Engineer: The target is Histone H1, from Actinomycetota.
Target sequence: MQISEQNNDEIIQQLKNISETLGDRALIALKEAHASGESKRPDSERKLTQARRAIEKAISHLISE
Starting antibody Fv, heavy chain (HC) then light chain (LC): VH: QVKLVESGGGVVQPGRSLRLSCEASGFNISNHVMHWVRQAPGKGLEWVAVITKRNGITYYADSVKGRFTISRDNSKNTVFMQMDSLRAEDTAVYYCHRRQRLYKKIPDYWGQGTLVTVSS VL: DIQMTQSPSTLSASVGDRVTITCRASQSIADELAWYQQKAGKAPKLLIYKGSILQSGVPSRFSGSGSETDFTLTISSLQPDDVATYYCQQSEIMILTFGQGTKVEIK

Computed backbone of the complex, before any changes:
């Protein structure tokens, strides 16, 4: 129990950092597409957002009782 | 308790500037994506700007791009919006809005809003 | 960008009626949809998030359904306190977009 909580805390923080990076890259992908005249959601943004959602789902499993 | 309190609204002539503030309490703004959303009198909600967490990536609605700047001061736990070259169509109540992350129980928050009126 | 089309624009119903408001996204937003209630002169109030999860303190007569592109807010038995304008919001991408709003009135 105690060992699992210590390991999970560090892992959760690493996942939060990855989630933040994915979110930033997704927004940058939107900005770059719009700057080039494209109004459609680019595939690169969609993939980054899907990856971020998967990471946040993983976080939710690790912090649930 | 999480609270968002906007201030800095007022009545100004077209072409002038205003700076809005959104002071947060109960959380650190540097850990959250923060937005400005506005609502013209009798109209719907319109997204205006976003600033991301640590790296502070910003983006803007086309209607305000080049004129508005979102920023934050972590020491004051405050998000700002500098509004330059104001136009009549910028007249609105401006809300500060925090987005909820998937793994949190508390979904999101809005401030009470601050009114900006741009008229001759 | 992701456009949100909300209907109807105005809805008039009697107390006790079942009310349905729809919201359609121009592309998939998975379940990243929220419903807000706004009364005159007040900030929006969250009712439903993630398409179907009821916010704490919201009456159980409110419910949300749908996913991907088609979402529905339902009020099972309209009450006088429900007179308000309702908005959907997508948050799939960091550029948030809102439906145009549905004004709900009582006959």
């Amino acid at each position: 129990m105690q060992i699992s909580e210590q390991n999970n805390d560090e892992i959760i923080q690493q996942l939060k950092n990855i989630s933040e990076t994915l979110g930033d890259r997704a927004l940058i992908a939107l900005k770059e597409a719009h700057a080039s005249g494209e109004s459609k959601r680019p595939d690169s943004e969609r993939k980054l957002t899907q990856a971020r959602r998967a990471i946040e789902k993983a976080i939710s499993h690790l912090i649930s009782e | 308790q999480v609270k968002l309190v906007e201030s800095g609204g007022g009545v100004v002539q077209p072409g002038r500037s205003l700076r809005l503030s959104c002071e947060a309490s109960g959380f650190n703004i540097s850990n959250h994506v923060m937005h400005w959303v506005r609502q013209a009198p009798g109209k719907g909600l319109e997204w205006v700007a976003v600033i991301t967490k640590r790296n502070g990536i910003t983006y803007y609605a086309d209607s305000v791009k080049g004129r508005f700047t979102i920023s934050r001061d972590n020491s004051k736990n405050t998000v700002f919006m500098q509004m330059d070259s104001l136009r009549a169509e910028d007249t609105a109540v401006y809300y500060c809005h925090r987005r909820q992350r998937l793994y949190k129980k508390i979904p999101d928050y809005w401030g009470q809003g601050t009114l900006v009126t741009v008229s001759s | 960008d992701i456009q949100m089309t909300q209907s109807p624009s105005t809805l008039s119903a009697s107390v006790g009626d079942r009310v349905t408001i729809t919201c359609r996204a121009s592309q998939s937003i998975a379940d990243e949809l929220a419903w807000y209630q706004q009364k005159a002169g007040k900030a929006p109030k969250l009712l439903i998030y993630k398409g179907s999860i009821l916010q704490s303190g919201v009456p159980s007569r409110f419910s949300g359904s749908g996913s991907e592109t088609d979402f529905t807010l339902t009020i099972s038995s309209l009450q006088p306190d429900d007179v308000a304008t309702y908005y959907c919001q997508q948050s799939e991408i960091m550029i948030l977009t809102f439906g145009q709003g549905t004004k709900v009135e009582i006959k």
Every structure and every change in binding discussed here is a model's computed estimate, not a laboratory observation.

Engineer: Round 1, numbering sequentially along each chain. The mutation is HC p.Arg54Pro. Arg54 sits in CDR-H2, where its backbone hydrogen-bonds to target Glu20. Is the variant a stronger binder than the working design, here the starting one?

Analyst: No, it is predicted to be weaker, so the start stays. Pro54 still rests against target Glu20, but two neighbouring hydrogen bonds vanish: HC Asn55 to target Asp24 and LC Asp1 to target His34. Proline is stiff, and probably disturbs the loop.

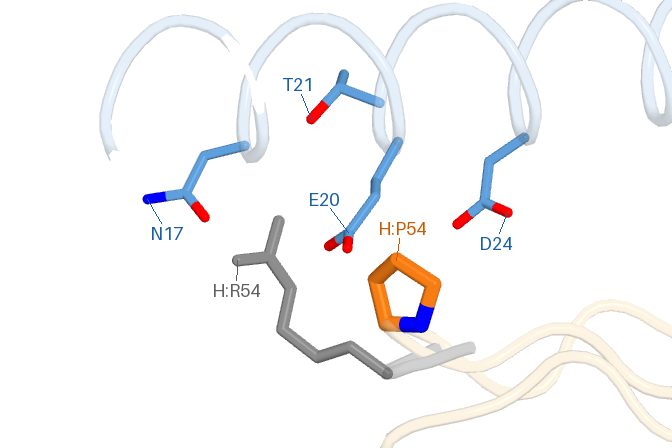
Close-up of HC p.Arg54Pro, old side chain gray, new one orange, with target Asn17, Glu20, Thr21 and Asp24 in blue. Only one of the repeated predictions is pictured each time, with dashes for its possible hydrogen bonds; the description keeps to bonds found in a majority of the models.

Engineer: Round 2 pairs HC p.Lys53Arg with LC p.Ile93Val. Lys53, in CDR-H2, lies against target Glu20; Ile93, in CDR-L3, covers target Leu30 and Arg41. Verdict?

Analyst: Detrimental, by prediction; the working design is unchanged. Arg53 adds a salt bridge to target Glu20, and LC Glu32, Ser91 and Glu92 all gain contacts with target Arg53. Val93 keeps target Arg41 but loses Leu30. Valine's smaller side chain may be the cost, though the pair can't be separated.

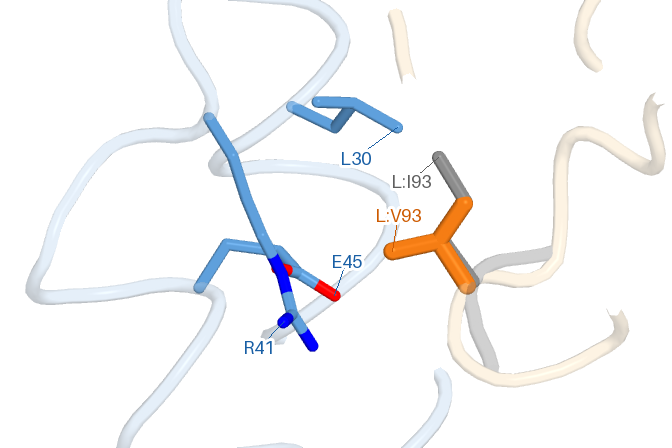
Close-up of LC p.Ile93Val with target Leu30, Arg41 and Glu45.

Engineer: Round 3 changes CDR-H3 twice: HC p.Arg101Tyr and HC p.Tyr103Arg. Arg101 forms a salt bridge with target Glu56, while Tyr103 packs over target Lys16, Ile59, Ser60 and Ile63. What outcome for binding would you anticipate?

Analyst: Essentially no change is expected, so neither is carried forward. Tyr101 has no lasting target contact and Arg103 only grazes target Ile63. The same three light-chain residues, Glu32, Ser91 and Glu92, pick up target Arg53, which may offset the losses.

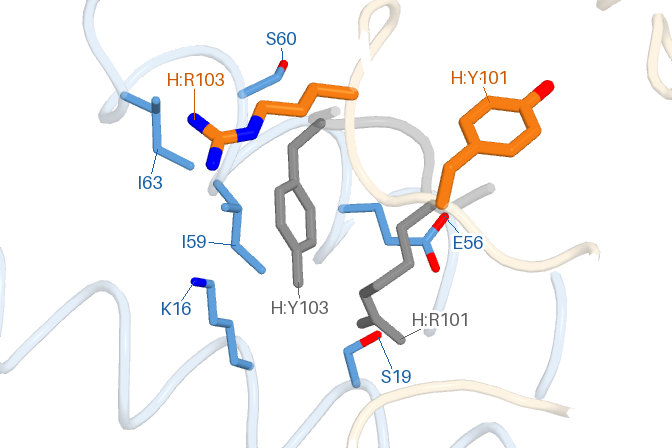
Close-up of HC p.Arg101Tyr and p.Tyr103Arg with target Lys16, Ser19, Glu56, Ile59, Ser60 and Ile63.

Engineer: Round 4 is HC p.Lys53Asn alone. Lys53 still lies against target Glu20. Tell me what it does to affinity for the target.

Analyst: It raises it, according to the model, and Asn53 joins the working design. Asn53 both touches and hydrogen-bonds to target Glu20. Next door, HC Arg54 swaps its backbone hydrogen bond to Glu20 for hydrogen bonds to target Asn17 and Thr21, while LC Gln27 lets go of target Arg41. A short, polar side chain probably suits this spot.

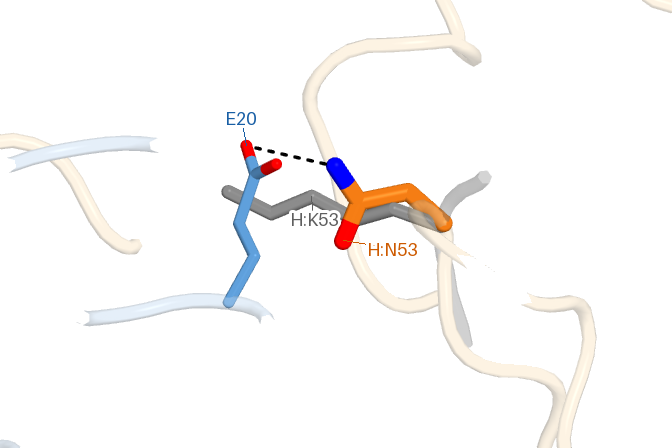
Close-up of HC p.Lys53Asn with target Glu20.

Engineer: Round 5 is HC p.Thr52Ile. Thr52, in CDR-H2, hydrogen-bonds to target Asp24. I only have budget for variants that improve binding. Does it qualify?

Analyst: It doesn't; predicted binding falls steeply, and Thr52 stays. Ile52 packs against target Asp24 and Leu27, but its greasy side chain can't hydrogen-bond to the acid, which is the likely problem. HC Asn53 also loses its hydrogen bond to target Glu20, and Arg54 turns from target Asn17 towards Asp24.

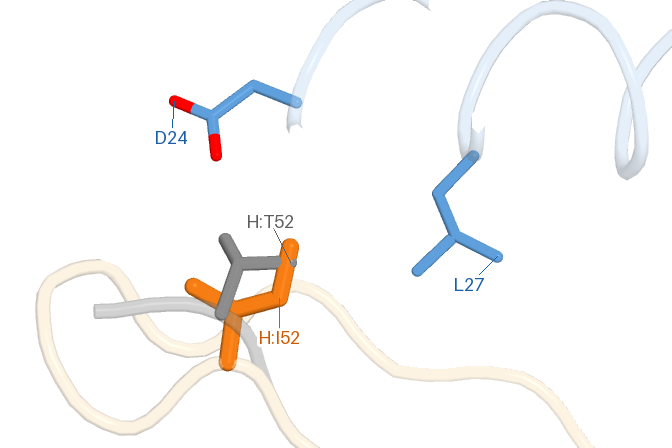
Close-up of HC p.Thr52Ile with target Asp24 and Leu27.

Engineer: Round 6 joins HC p.Arg54Ser and HC p.Ile57Leu, both in CDR-H2. In the working design, Arg54 pairs with target Glu20 in a salt bridge, hydrogen-bonds to target Asn17 and Thr21, and packs on all three. Ile57 packs on target Asp24, Leu27 and Ile28. Is this a stronger binder?

Analyst: No, weaker, on the model's ranking, and the working design stands. Ser54 hydrogen-bonds to target Asp24 instead, Leu57 no longer reaches target Leu27, and HC Asn55 loses its backbone hydrogen bond to Asp24. The lost Leu27 contact may matter, but the pair hides which change is to blame.

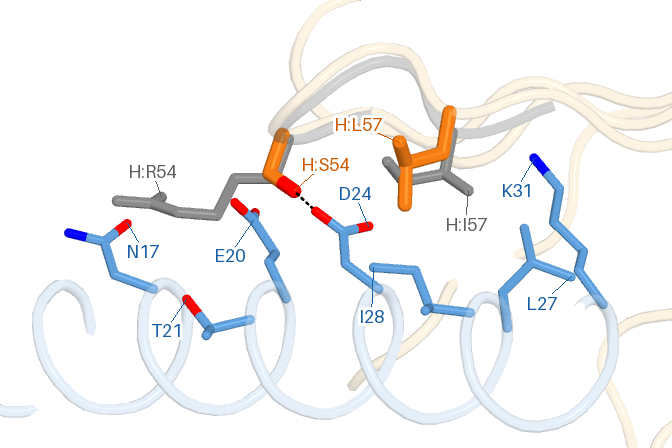
Close-up of HC p.Arg54Ser and p.Ile57Leu with target Asn17, Glu20, Thr21, Asp24, Leu27, Ile28 and Lys31.

Engineer: Round 7 takes that same Arg54, with its contacts to target Asn17, Glu20 and Thr21, and makes HC p.Arg54Gly alone. Verdict?

Analyst: Neutral, as predicted; Arg54 stays. Gly54 scarcely meets target Glu20 and Asp24, and HC Asn55 loses a hydrogen bond to Asp24, while HC Thr52 gains contact with target Leu27. The contacts don't explain why so much can go at no net cost.

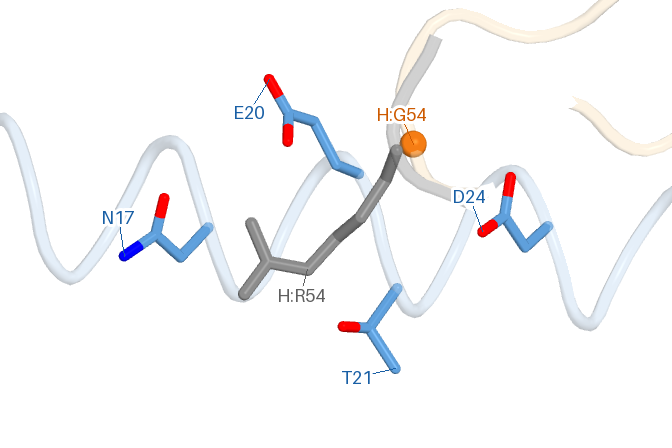
Close-up of HC p.Arg54Gly with target Asn17, Glu20, Thr21 and Asp24.

Engineer: Round 8 moves to CDR-L3 with LC p.Glu92Asp and LC p.Ile93Leu. Glu92 makes salt bridges to target Arg41 and Arg53, packs on Arg41, and has a backbone hydrogen bond to Arg53. Ile93 packs on target Leu30 and Arg41. What would you anticipate for binding?

Analyst: An improvement is predicted, and both mutations enter the working design. Asp92 keeps both salt bridges and the backbone hydrogen bond, so its negative charge still suits the arginines. Leu93 holds target Arg41 but not Leu30, which HC Tyr59 now touches. HC Arg99 comes near target Arg52, a like-charge pairing. These contacts don't clearly account for the gain.

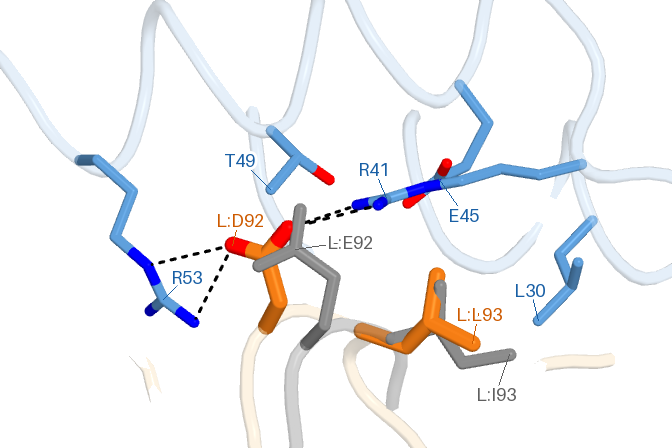
Close-up of LC p.Glu92Asp and p.Ile93Leu with target Leu30, Arg41, Glu45, Thr49 and Arg53.

Engineer: Round 9 combines HC p.Leu102Pro with LC p.Leu93Val. Leu102, in CDR-H3, packs on target Glu56 and Ile59; Leu93 packs on target Arg41. Tell me what this does to affinity.

Analyst: It lowers it, in the model's estimate, so both leucines remain. Pro102 has only slight contact with target Glu56, and HC Arg101 loses its salt bridge there. HC Lys104 also ends up near target Lys16, positive against positive. Val93 keeps Arg41. The lost heavy-chain contacts are a plausible cause, but valine's share is unknown.

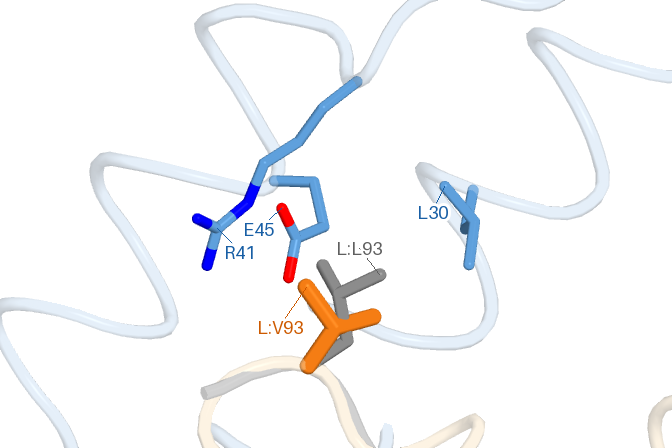
Close-up of LC p.Leu93Val with target Leu30, Arg41 and Glu45.

Engineer: Round 10 is HC p.Val50Trp with HC p.Tyr59Glu. Val50 has only marginal contact with target Leu27. Tyr59 packs on target Leu27, Leu30, Lys31 and His34, and hydrogen-bonds to His34. Does the pair qualify as an improvement?

Analyst: It doesn't; predicted binding drops heavily, and the working design holds. The model can't place this variant reliably, so there are no new contacts to interpret. Tryptophan's bulk, or a charge set among leucines, could be responsible.

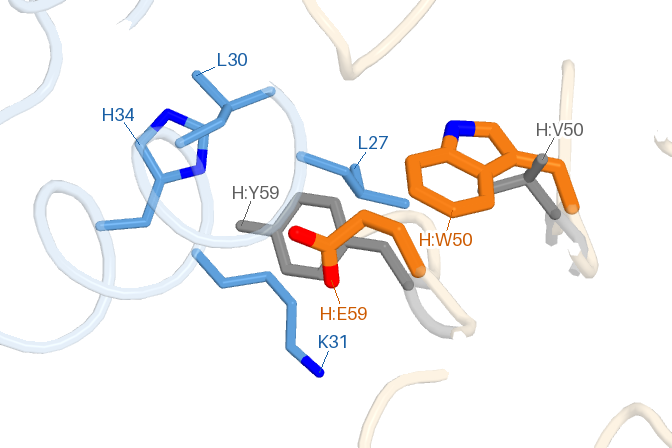
Close-up of HC p.Val50Trp and p.Tyr59Glu, the variant laid onto the earlier design's pose, with target Leu27, Leu30, Lys31 and His34.

Engineer: Round 11 is HC p.Asn53Asp with HC p.Leu102His. Asn53 hydrogen-bonds to target Glu20, and Leu102 packs on target Glu56 and Ile59. Is the variant stronger?

Analyst: No, it is modelled as weaker, and neither is kept. Asp53 sits near target Glu20 and Asp24, where negative charges likely repel. His102 keeps target Glu56 but loses Ile59. HC Arg101 shifts its salt bridge from Glu56 to Glu20, and HC Asn55 loses its backbone hydrogen bond to Asp24. The two effects can't be divided.

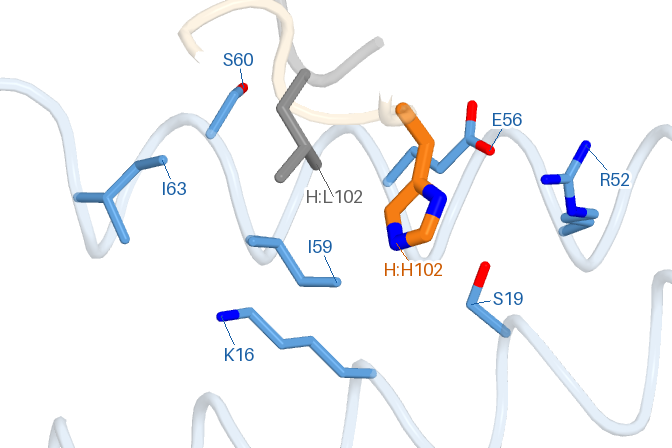
Close-up of HC p.Leu102His with target Lys16, Ser19, Arg52, Glu56, Ile59, Ser60 and Ile63.

Engineer: Round 12 is HC p.Thr52Phe with HC p.Arg54Pro. Thr52 hydrogen-bonds to target Asp24; Arg54 contacts target Asn17, Glu20 and Thr21, with a salt bridge to Glu20. Verdict?

Analyst: Strongly detrimental, by prediction; nothing changes in the working design. The whole binding pose shifts. Phe52 packs on target Leu27 and Leu30, while Pro54 finds no stable contact. Hydrogen bonds from HC Asn53 to target Glu20, and from the backbones of Asn55 and Thr58 to Asp24 and Lys31, disappear. Phenylalanine can't replace threonine's hydrogen bond, a likely part of the loss.

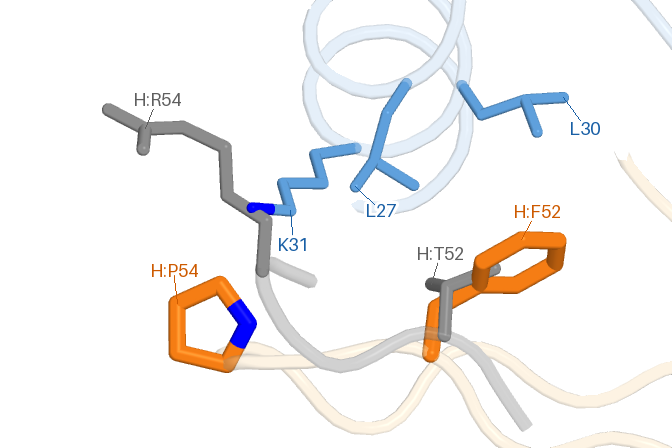
Close-up of HC p.Thr52Phe and p.Arg54Pro, the old binder laid onto the new pose, with target Leu27, Leu30 and Lys31.

Engineer: Round 13 is HC p.Tyr59Thr with HC p.Arg101Gln. Tyr59 covers target Leu27, Leu30, Lys31 and His34, with a hydrogen bond to His34; Arg101 has its salt bridge to target Glu56. What would you anticipate?

Analyst: Essentially no change is predicted, so the working design stays. Thr59 keeps target Leu27 and Lys31 only, and Gln101 makes no steady contact. In return, HC Tyr103 reaches target Lys57, LC Asp92 gains a backbone hydrogen bond to target Arg52, and HC Arg99 moves away from Arg52. Relief of that like-charge pairing may help balance the losses.

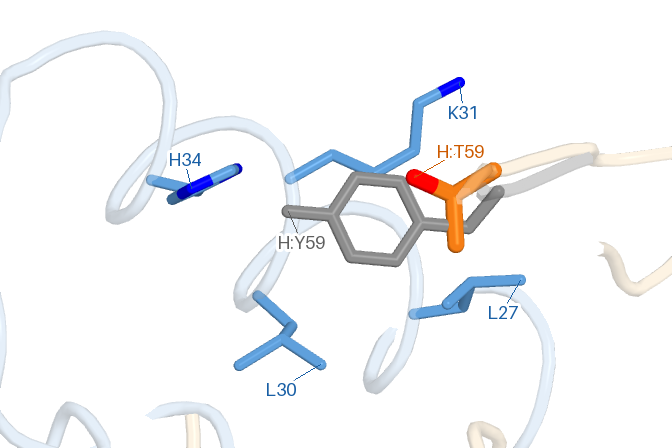
Close-up of HC p.Tyr59Thr with target Leu27, Leu30, Lys31 and His34.

Engineer: Round 14 is HC p.Leu102Tyr with LC p.Gln27Asp. Leu102 packs on target Glu56 and Ile59; Gln27, in CDR-L1, only brushes target Lys40 and Arg41. Tell me what this does to affinity.

Analyst: It raises it, the model predicts, and both mutations are carried forward. Tyr102 spreads over target Lys16, Glu56, Ile59, Ser60 and Ile63. Asp27 packs on target Arg41 and forms a salt bridge with Arg46. A larger aromatic surface and a new opposite-charge pair both fit the gain, but their shares are unresolved.

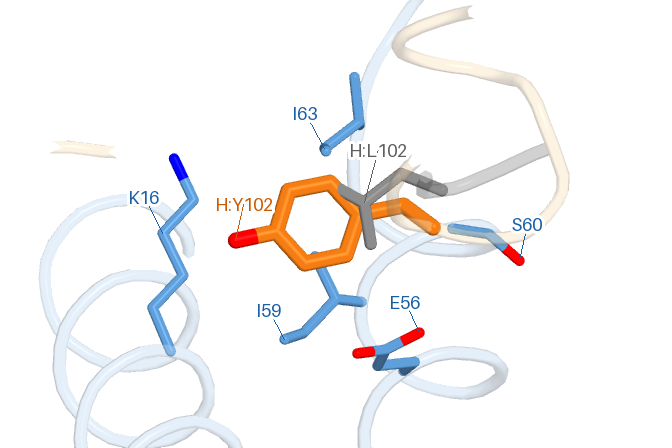
Close-up of HC p.Leu102Tyr with target Lys16, Glu56, Ile59, Ser60 and Ile63.

Engineer: Round 15 is LC p.Met94Leu alone. Met94, in CDR-L3, packs on target Gly23, Leu27 and Arg52. Does it qualify?

Analyst: It doesn't; predicted binding goes down, and Met94 stays. Leu94 keeps target Gly23 and Arg52 but loses Leu27, probably because leucine is shorter. HC Arg101 also comes close to target Arg52, another like-charge pairing.

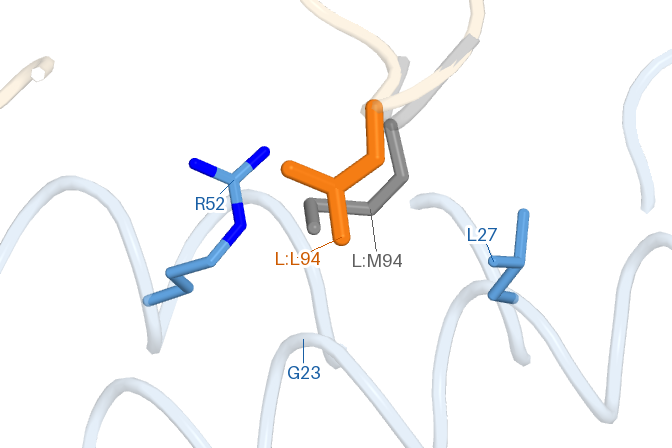
Close-up of LC p.Met94Leu with target Gly23, Leu27 and Arg52.

Engineer: So which design finishes best?

Analyst: The one from round 14, carrying HC p.Lys53Asn and p.Leu102Tyr with LC p.Gln27Asp, p.Glu92Asp and p.Ile93Leu. It is predicted to bind far better than the start.
Final design, HC then LC: VH: QVKLVESGGGVVQPGRSLRLSCEASGFNISNHVMHWVRQAPGKGLEWVAVITNRNGITYYADSVKGRFTISRDNSKNTVFMQMDSLRAEDTAVYYCHRRQRYYKKIPDYWGQGTLVTVSS VL: DIQMTQSPSTLSASVGDRVTITCRASDSIADELAWYQQKAGKAPKLLIYKGSILQSGVPSRFSGSGSETDFTLTISSLQPDDVATYYCQQSDLMILTFGQGTKVEIK

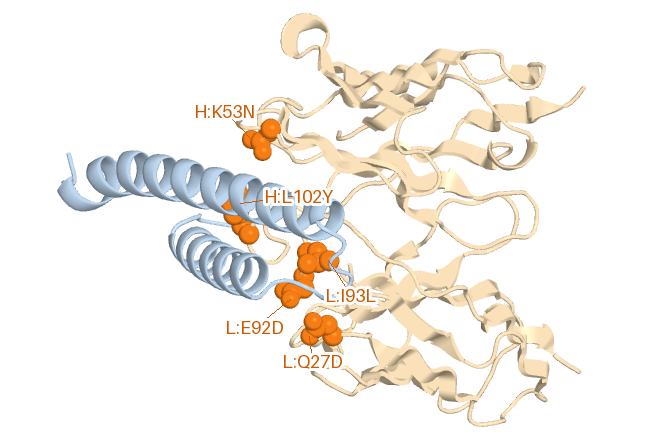
The whole final complex, target pale blue and binder pale orange, with the side chains that differ from the start as orange spheres.

Engineer: What does this target want from a binder?

Analyst: The predictions favor matching each patch of the target.

Facing target Glu20 and Asp24, CDR-H2 wants small, polar side chains. Keep HC Thr52: both greasy replacements fare far worse, isoleucine on its own. Asn53 beats lysine on its own; arginine and aspartate there appear only in losing pairs. Position 54 tolerates glycine but not proline.

Facing target Arg41, Arg46 and Arg53, the light chain wants acids, at LC 92 and probably 27, though both arrived with partners. At LC 93, leucine sits in a winning pair and valine in two losing ones. LC Met94 is worth keeping for its reach to target Leu27.

Near target Ile59 and Ile63, HC 102 seems to favor a broad aromatic such as tyrosine; proline and histidine both appear in losing pairs. HC 59 and 101 look more forgiving, since changing both together costs nothing.

Avoid acids beside Glu20 and Asp24, proline at HC 54, and the Trp50 and Glu59 pair.